The target, a bacterial PAAR repeat-containing protein: MKNKNVKAFLDTLAKAEGGDYHAKYGFGWARGNWAFTDESTHPGAGFGGKTTASGRYQITIASWRDNCITAMGLSDFSPKTQDLTAIEILRKVRAIDPIVNGDIQDAIHKASGRWEALPLGPGQANRPLGGHPSGQPYTPYEEVVTNYKSFGGTTK

The starting design, an 85-residue minibinder: DLEYFYSLVKEFQKLATEISKKKEITKEDLKDLINLFIKAVKAFLELVEKEPDLPDEVIDYYAKFVRRGSQNIGFLINKKIAQNQ

Predicted complex (target, then binder):
């Protein structure tokens, strides 16, 4: 990945999601081994047999089909493909330009439309994407910005 | 119950956000946050005891809360330490 801010933002997403390039849903907290080794396709469902959020950015199989296969013509799930898929998702929500320009508030706001781990903005909660009445746990805005800067991201 | 657990998680996240905005984080701020985290964890354990067939969705919510909450607490501790330098 060529842009310093894009890399820092991806690192920020990974930390907020608790992801790893070889993680299936359940990795690091559920009983059993929820890592995958076969990078030739999306690893499918993890712990519990239903939830498919996988990899560094916790990309579901449905999102992978849309943003990897359909959008880019790629069919694997290597670390590089995971990064490219996350970038395509960011591009679709128009977050790439804010990231590149260091407009971190706008970037977080836009990315929060696809990652429940992110808040809508300063002092705000996240958007309930899964229909859960209580929402999902998320990373507070100040922490997101601090993590982004610690990964080398710049702000305007 | 389940609603009670969720309400404590929301309170924790609100408190963490409020503390994160402060220019001077106190030891009492961190104590209050940690105590609220513990209270939420205890509420979940009581729920598990009463409801042996909790849906995976609830277990996932708890796991995300613990991971993110631990990160939040660590972040604020580090911020307080930086204030003393």

Binder helix 1 lay along the target's loop residues Gly123, His132, Ser134 and Tyr138. Helix 3 covered a broader surface, reaching target residues Lys15 to Gly18, Tyr25, Trp29, Pro137, Pro140 and the helix bearing Glu142 and Glu143. All structures and effects described here were computed, and none was measured experimentally.

Round 1 made the binder mutations Tyr6Leu + Phe65Val. Tyr6 had hydrogen-bonded to target His132 and rested against Ser134, while Phe65 grazed target Pro137. Predicted affinity decreased sharply, and the starting design remained the reference, the best design so far and the basis for the next round. The variant could not be placed reliably on the target, and neither mutation could be blamed alone.

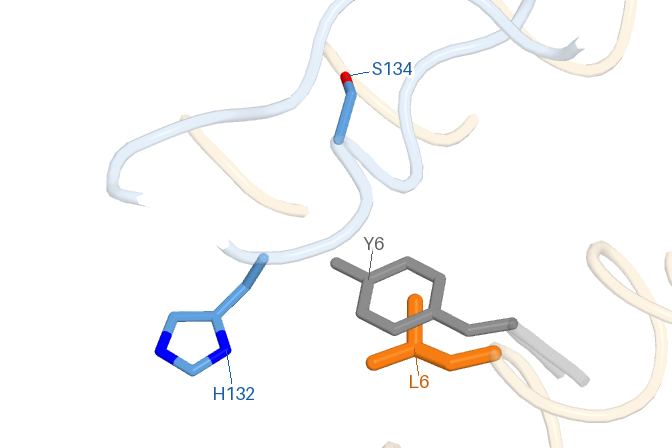
Tyr6Leu, with the old side chain in gray, the new one in orange, and target residues His132 and Ser134 in blue. These views use one predicted model apiece and draw its polar contacts as dashes; the text follows the consensus of the predictions, so the two can differ.

Round 2 tested Arg67Phe, replacing an arginine that hydrogen-bonded to the target backbone at Lys15, Ala16 and Glu17. The variant scored about level with the reference and was not kept. The ring lay against target Glu17 and Gly18, and binder Tyr61 and Lys64 gained contacts. The arginine's bonds were apparently dispensable or compensated for.

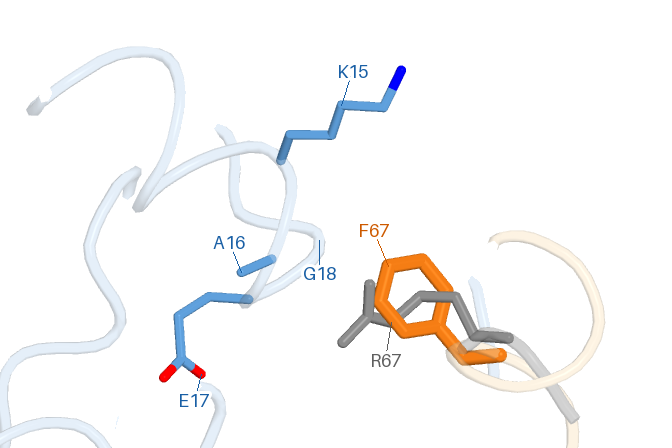
Arg67Phe beside target Lys15, Ala16, Glu17 and Gly18.

In round 3, Lys64Tyr changed a residue that leaned on target Pro137. It was predicted to be harmful. No dependable binding arrangement emerged, so it is only a guess that a rigid ring fitted poorly where a flexible, positively charged chain had been.

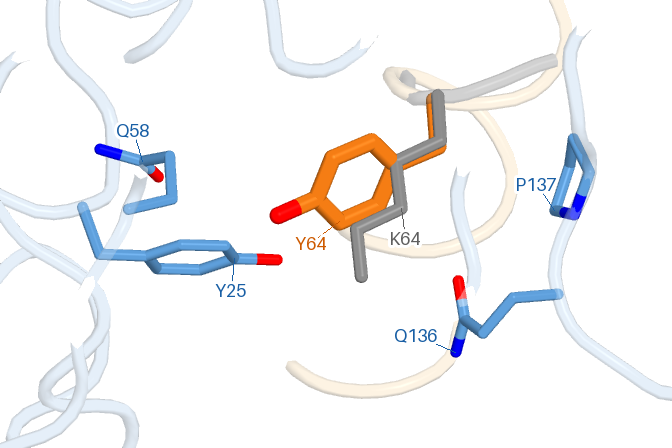
Lys64Tyr with target Tyr25, Gln58, Gln136 and Pro137.

Round 4 introduced Lys21Arg in helix 1, where the lysine only brushed target Gly123. Predicted affinity increased, and the variant became the reference. Arg21 settled against target Pro122, and binder Lys64 picked up target Tyr25. The broad, flat guanidinium group probably offered the loop more surface than lysine had.

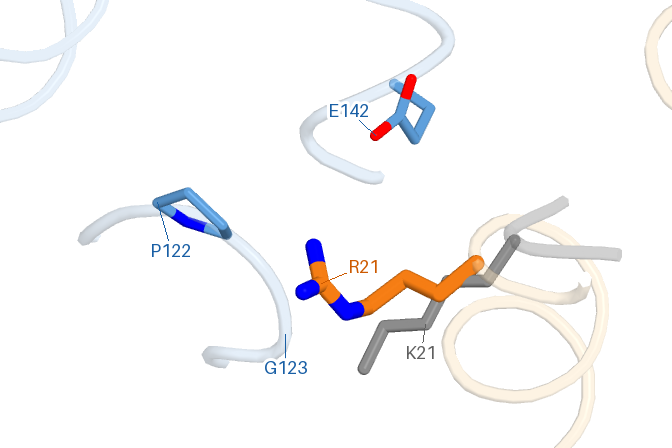
Lys21Arg near target Pro122, Gly123 and Glu142.

Round 5 tried Tyr6Glu, removing the ring that met target His132 and Ser134. The mutation was predicted to be harmless but brought no gain. Glu6 made no lasting contact with the target, which suggested that the tyrosine's interactions had contributed little.

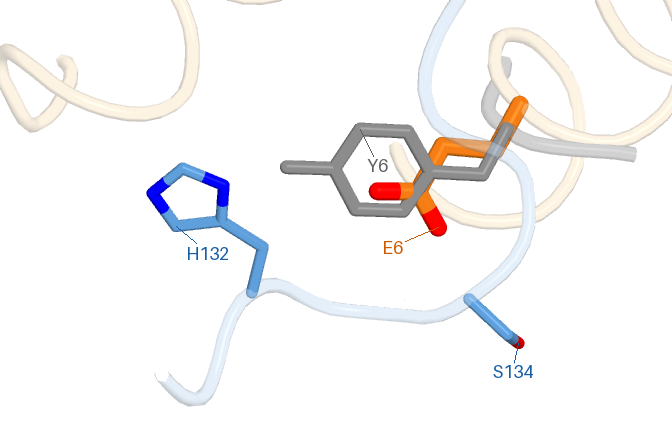
Tyr6Glu with target His132 and Ser134.

In round 6, Gln13Val replaced a glutamine that lay against target Tyr138 and hydrogen-bonded to its backbone. This variant was expected to be a much weaker binder, and its position on the target was uncertain. Valine is shorter and has no polar side-chain group, so loss of the backbone bond was a plausible cause.

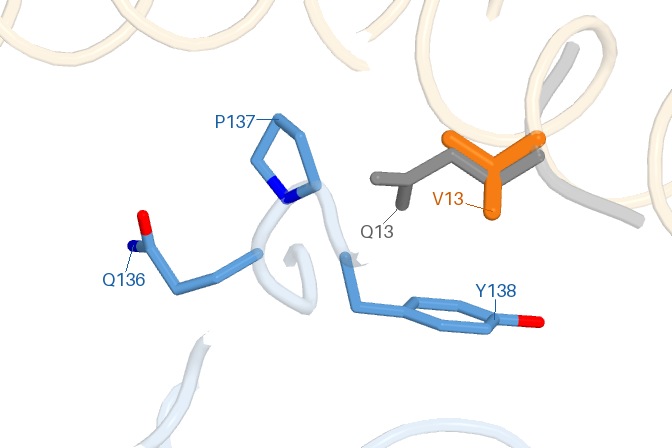
Gln13Val beside target Gln136, Pro137 and Tyr138.

Round 7 made Arg21Phe at the residue now touching target Pro122. It scored below the reference. Phenylalanine still met Pro122, although binder Asp60 lost touch with target Trp29 and Phe47. Covering the proline seemed insufficient, perhaps because a purely nonpolar ring had little to offer the target's nearby Glu142.

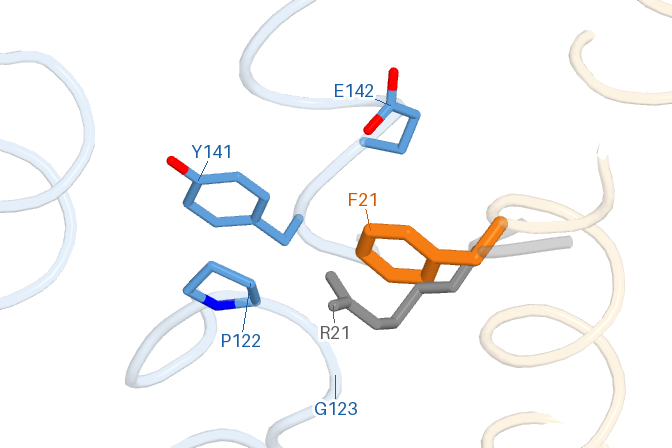
Arg21Phe with target Pro122, Gly123, Tyr141 and Glu142.

Round 8 tested Asn72Thr in helix 3, where the asparagine sat against target Pro140 and hydrogen-bonded to Glu143. The mutation was expected to enhance affinity greatly, and it joined Lys21Arg in the reference. Thr72 kept the same partners, so its contacts did not explain the gain. Threonine may have fitted more snugly, with a hydroxyl for the glutamate and a methyl for the proline.

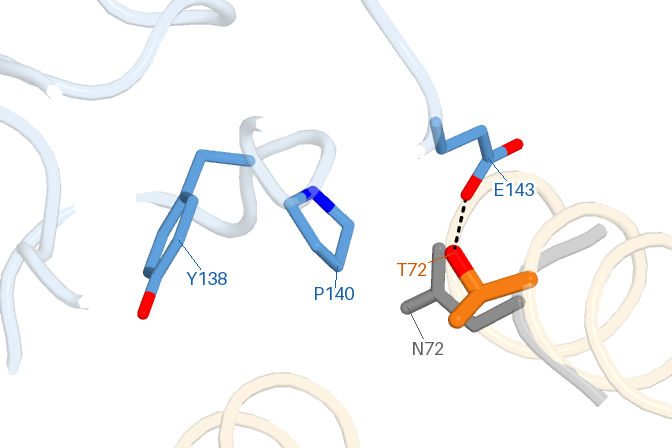
Asn72Thr near target Tyr138, Pro140 and Glu143.

In round 9, Phe65Ala removed a ring that only skimmed target Pro137. Predicted affinity was essentially unchanged, and the reference stood. Alanine made similarly faint contact, so a large side chain seemed unnecessary here.

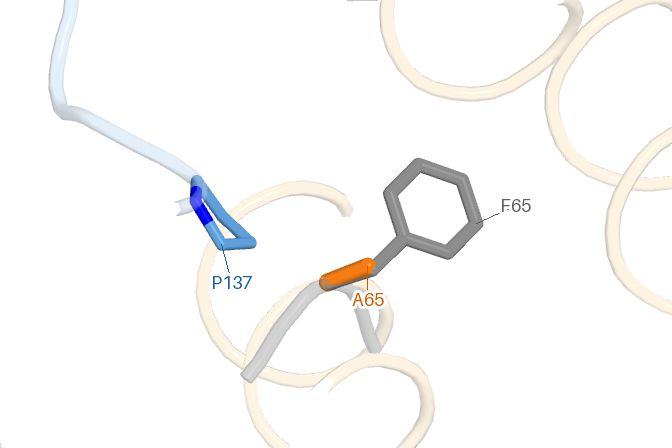
Phe65Ala beside target Pro137.

Round 10 tried Arg21Tyr. In the current reference, Arg21 lay over target Pro122 and Gly123 and formed a salt bridge with Glu142. The variant scored on a par with it, and arginine stayed. Tyr21 touched all three residues and hydrogen-bonded to Glu142 and the Gly123 backbone. Such polar contacts may explain why tyrosine matched arginine when phenylalanine, in an earlier background, had not.

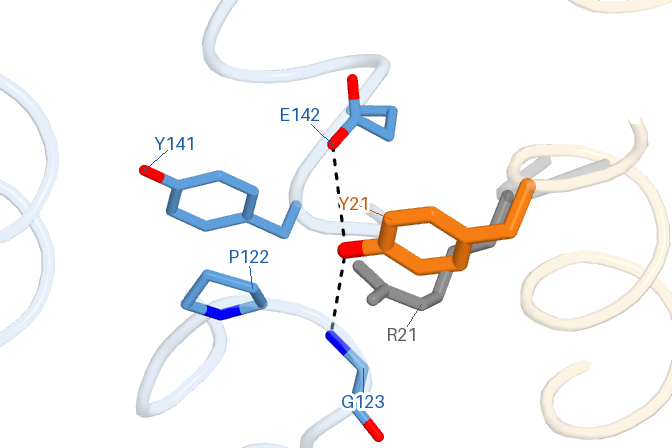
Arg21Tyr with target Pro122, Gly123, Tyr141 and Glu142.

Round 11 enlarged a residue resting on target Trp29 through Ala63Phe. The mutation was predicted to be neutral and was set aside. Phe63 met the same tryptophan and found no further partner, so the added bulk appeared to be merely tolerated.

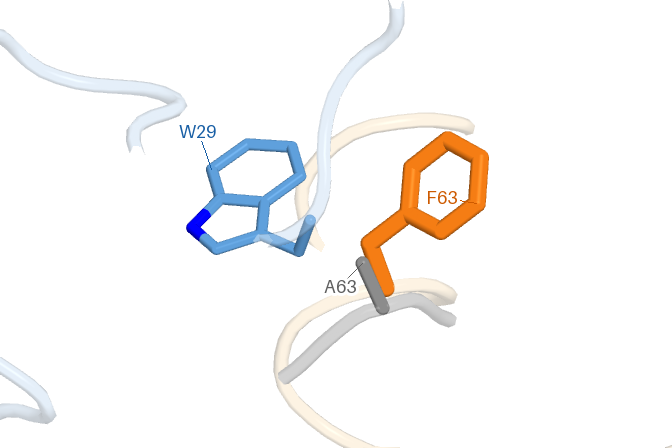
Ala63Phe beside target Trp29.

Round 12 combined Arg68Val + Phe75Arg. Arg68 had hydrogen-bonded to the backbone of target Ala16 and lain along Pro137 and Tyr138, while Phe75 covered target Glu142, Glu143 and Thr146. The pair scored far below the reference. Val68 retained only Tyr138, and Arg75 lost Glu142 while gaining a hydrogen bond to target Asn147. Losing the long reach at 68, the aromatic face at 75, or both could have been responsible.

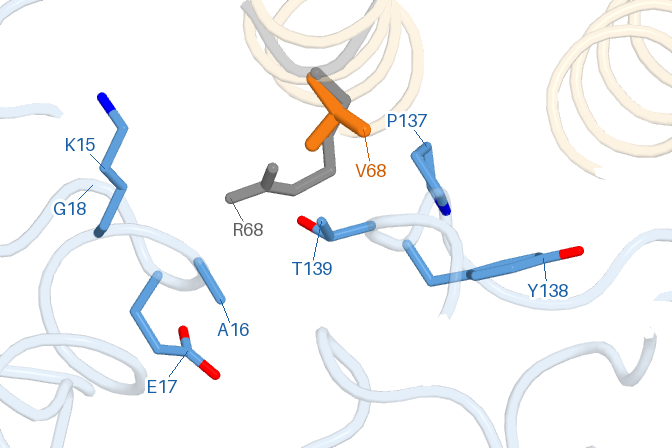
Arg68Val with target Lys15 to Gly18 and Pro137 to Thr139.

Round 13 paired Ser20Asn + Phe65Gly. Ser20 had hydrogen-bonded to target Glu142, and Phe65 was at the fringe of target Pro137. Together they were expected to reduce affinity substantially. Asn20 touched Glu142 without the bond, and binder Gln13, Thr72 and Phe75 each lost some packing. The missing bond may have mattered, or glycine may have loosened helix 3, but the two effects were not separated.

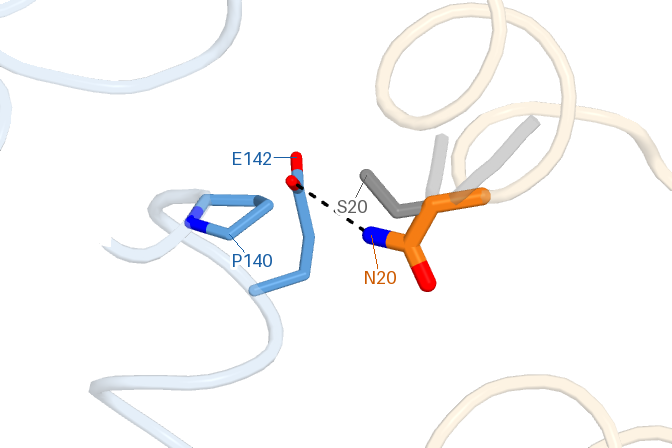
Ser20Asn near target Pro140 and Glu142.

In round 14, Tyr61Phe altered a ring that nestled against target His132, Gln136 and Pro137 and hydrogen-bonded to the Gly135 backbone. Predicted affinity hardly moved, and tyrosine was retained. Phe61 kept the packing without the bond, while binder Lys64 gained a salt bridge to target Glu116. The hydroxyl therefore looked optional.

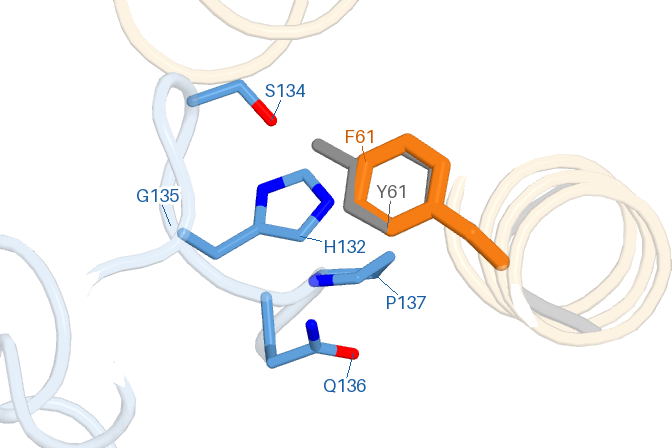
Tyr61Phe with target His132 and Ser134 to Pro137.

Round 15 made Thr72Ile at the threonine that touched target Pro140 and bonded to Glu143. The result was expected to be a weaker binder. Isoleucine preserved the proline contact but could not donate a side-chain hydrogen bond. Since both residues are beta-branched, the decline pointed to the lost hydroxyl or the extra bulk.

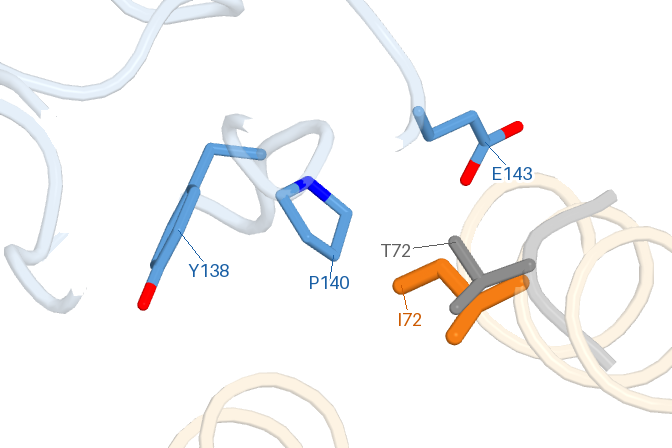
Thr72Ile beside target Tyr138, Pro140 and Glu143.

Round 16 tested Phe65Leu + Thr72Met, changing the ring near target Pro137 and the threonine that engaged Pro140 and Glu143. Predicted affinity decreased steeply. Leu65 remained marginal, and Met72 reached Pro140 with no bond to Glu143. This was consistent with a preference for a small polar residue at 72, although the leucine may also have contributed.

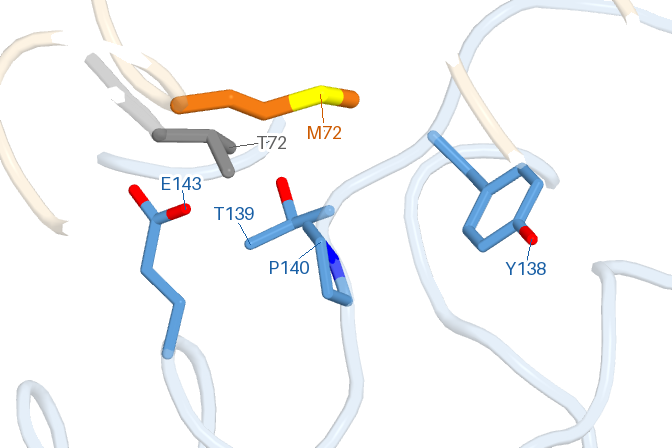
Thr72Met with target Tyr138, Thr139, Pro140 and Glu143.

Round 17 introduced Arg67Gln + Gln71Asn. Arg67 had hydrogen-bonded to the target backbone from Lys15 to Glu17 and touched Gly18, whereas Gln71 scarcely reached target Lys15 and Glu143. The pair scored above the reference and was carried forward. Both new residues made only glancing contact. Binder Phe65 now pressed against target Pro137, and binder Arg68 lost target Tyr138. These shifts gave no clear explanation, and neither mutation could be credited alone.

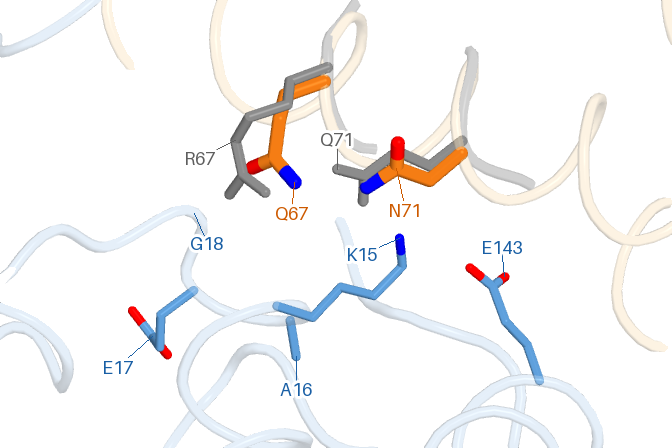
Arg67Gln + Gln71Asn with target Lys15 to Gly18 and Glu143.

The best design overall carried Lys21Arg + Arg67Gln + Gln71Asn + Asn72Thr. Its interface was modelled with confidence, and it was expected to be a much stronger binder than the starting design.

Its sequence: DLEYFYSLVKEFQKLATEISRKKEITKEDLKDLINLFIKAVKAFLELVEKEPDLPDEVIDYYAKFVQRGSNTIGFLINKKIAQNQ

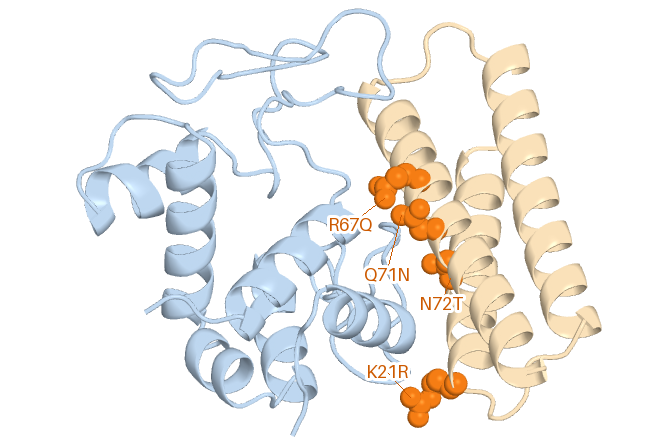
The whole final complex, with the target in pale blue, the binder in pale orange, and side chains that differ from the start as orange spheres.

Against this target, the predictions favored side chains that combined close packing with a polar contact. The clearest case was binder position 72, where threonine met target Pro140 and Glu143 and outscored both asparagine and isoleucine. At position 21 they favored arginine, or equally tyrosine, each able to cover target Pro122 and Gly123 while engaging Glu142. They also favored keeping Gln13, which bonded to the backbone of target Tyr138, and Lys64, which lay on target Pro137 and formed a salt bridge with Glu116 in the final model.

Support for keeping binder Ser20 as a small hydrogen-bond donor, Arg68 as a long cationic chain and Phe75 as an aromatic cover came only from paired mutations, as did the preference for the neutral amides Gln67 and Asn71. Positions 6, 61, 63 and 65 each tolerated a single mutation without predicted benefit, although every pair that included position 65 scored far lower. The predictions argued against valine at 13, tyrosine at 64, and purely nonpolar side chains at 21 and 72, beside the target's two glutamates.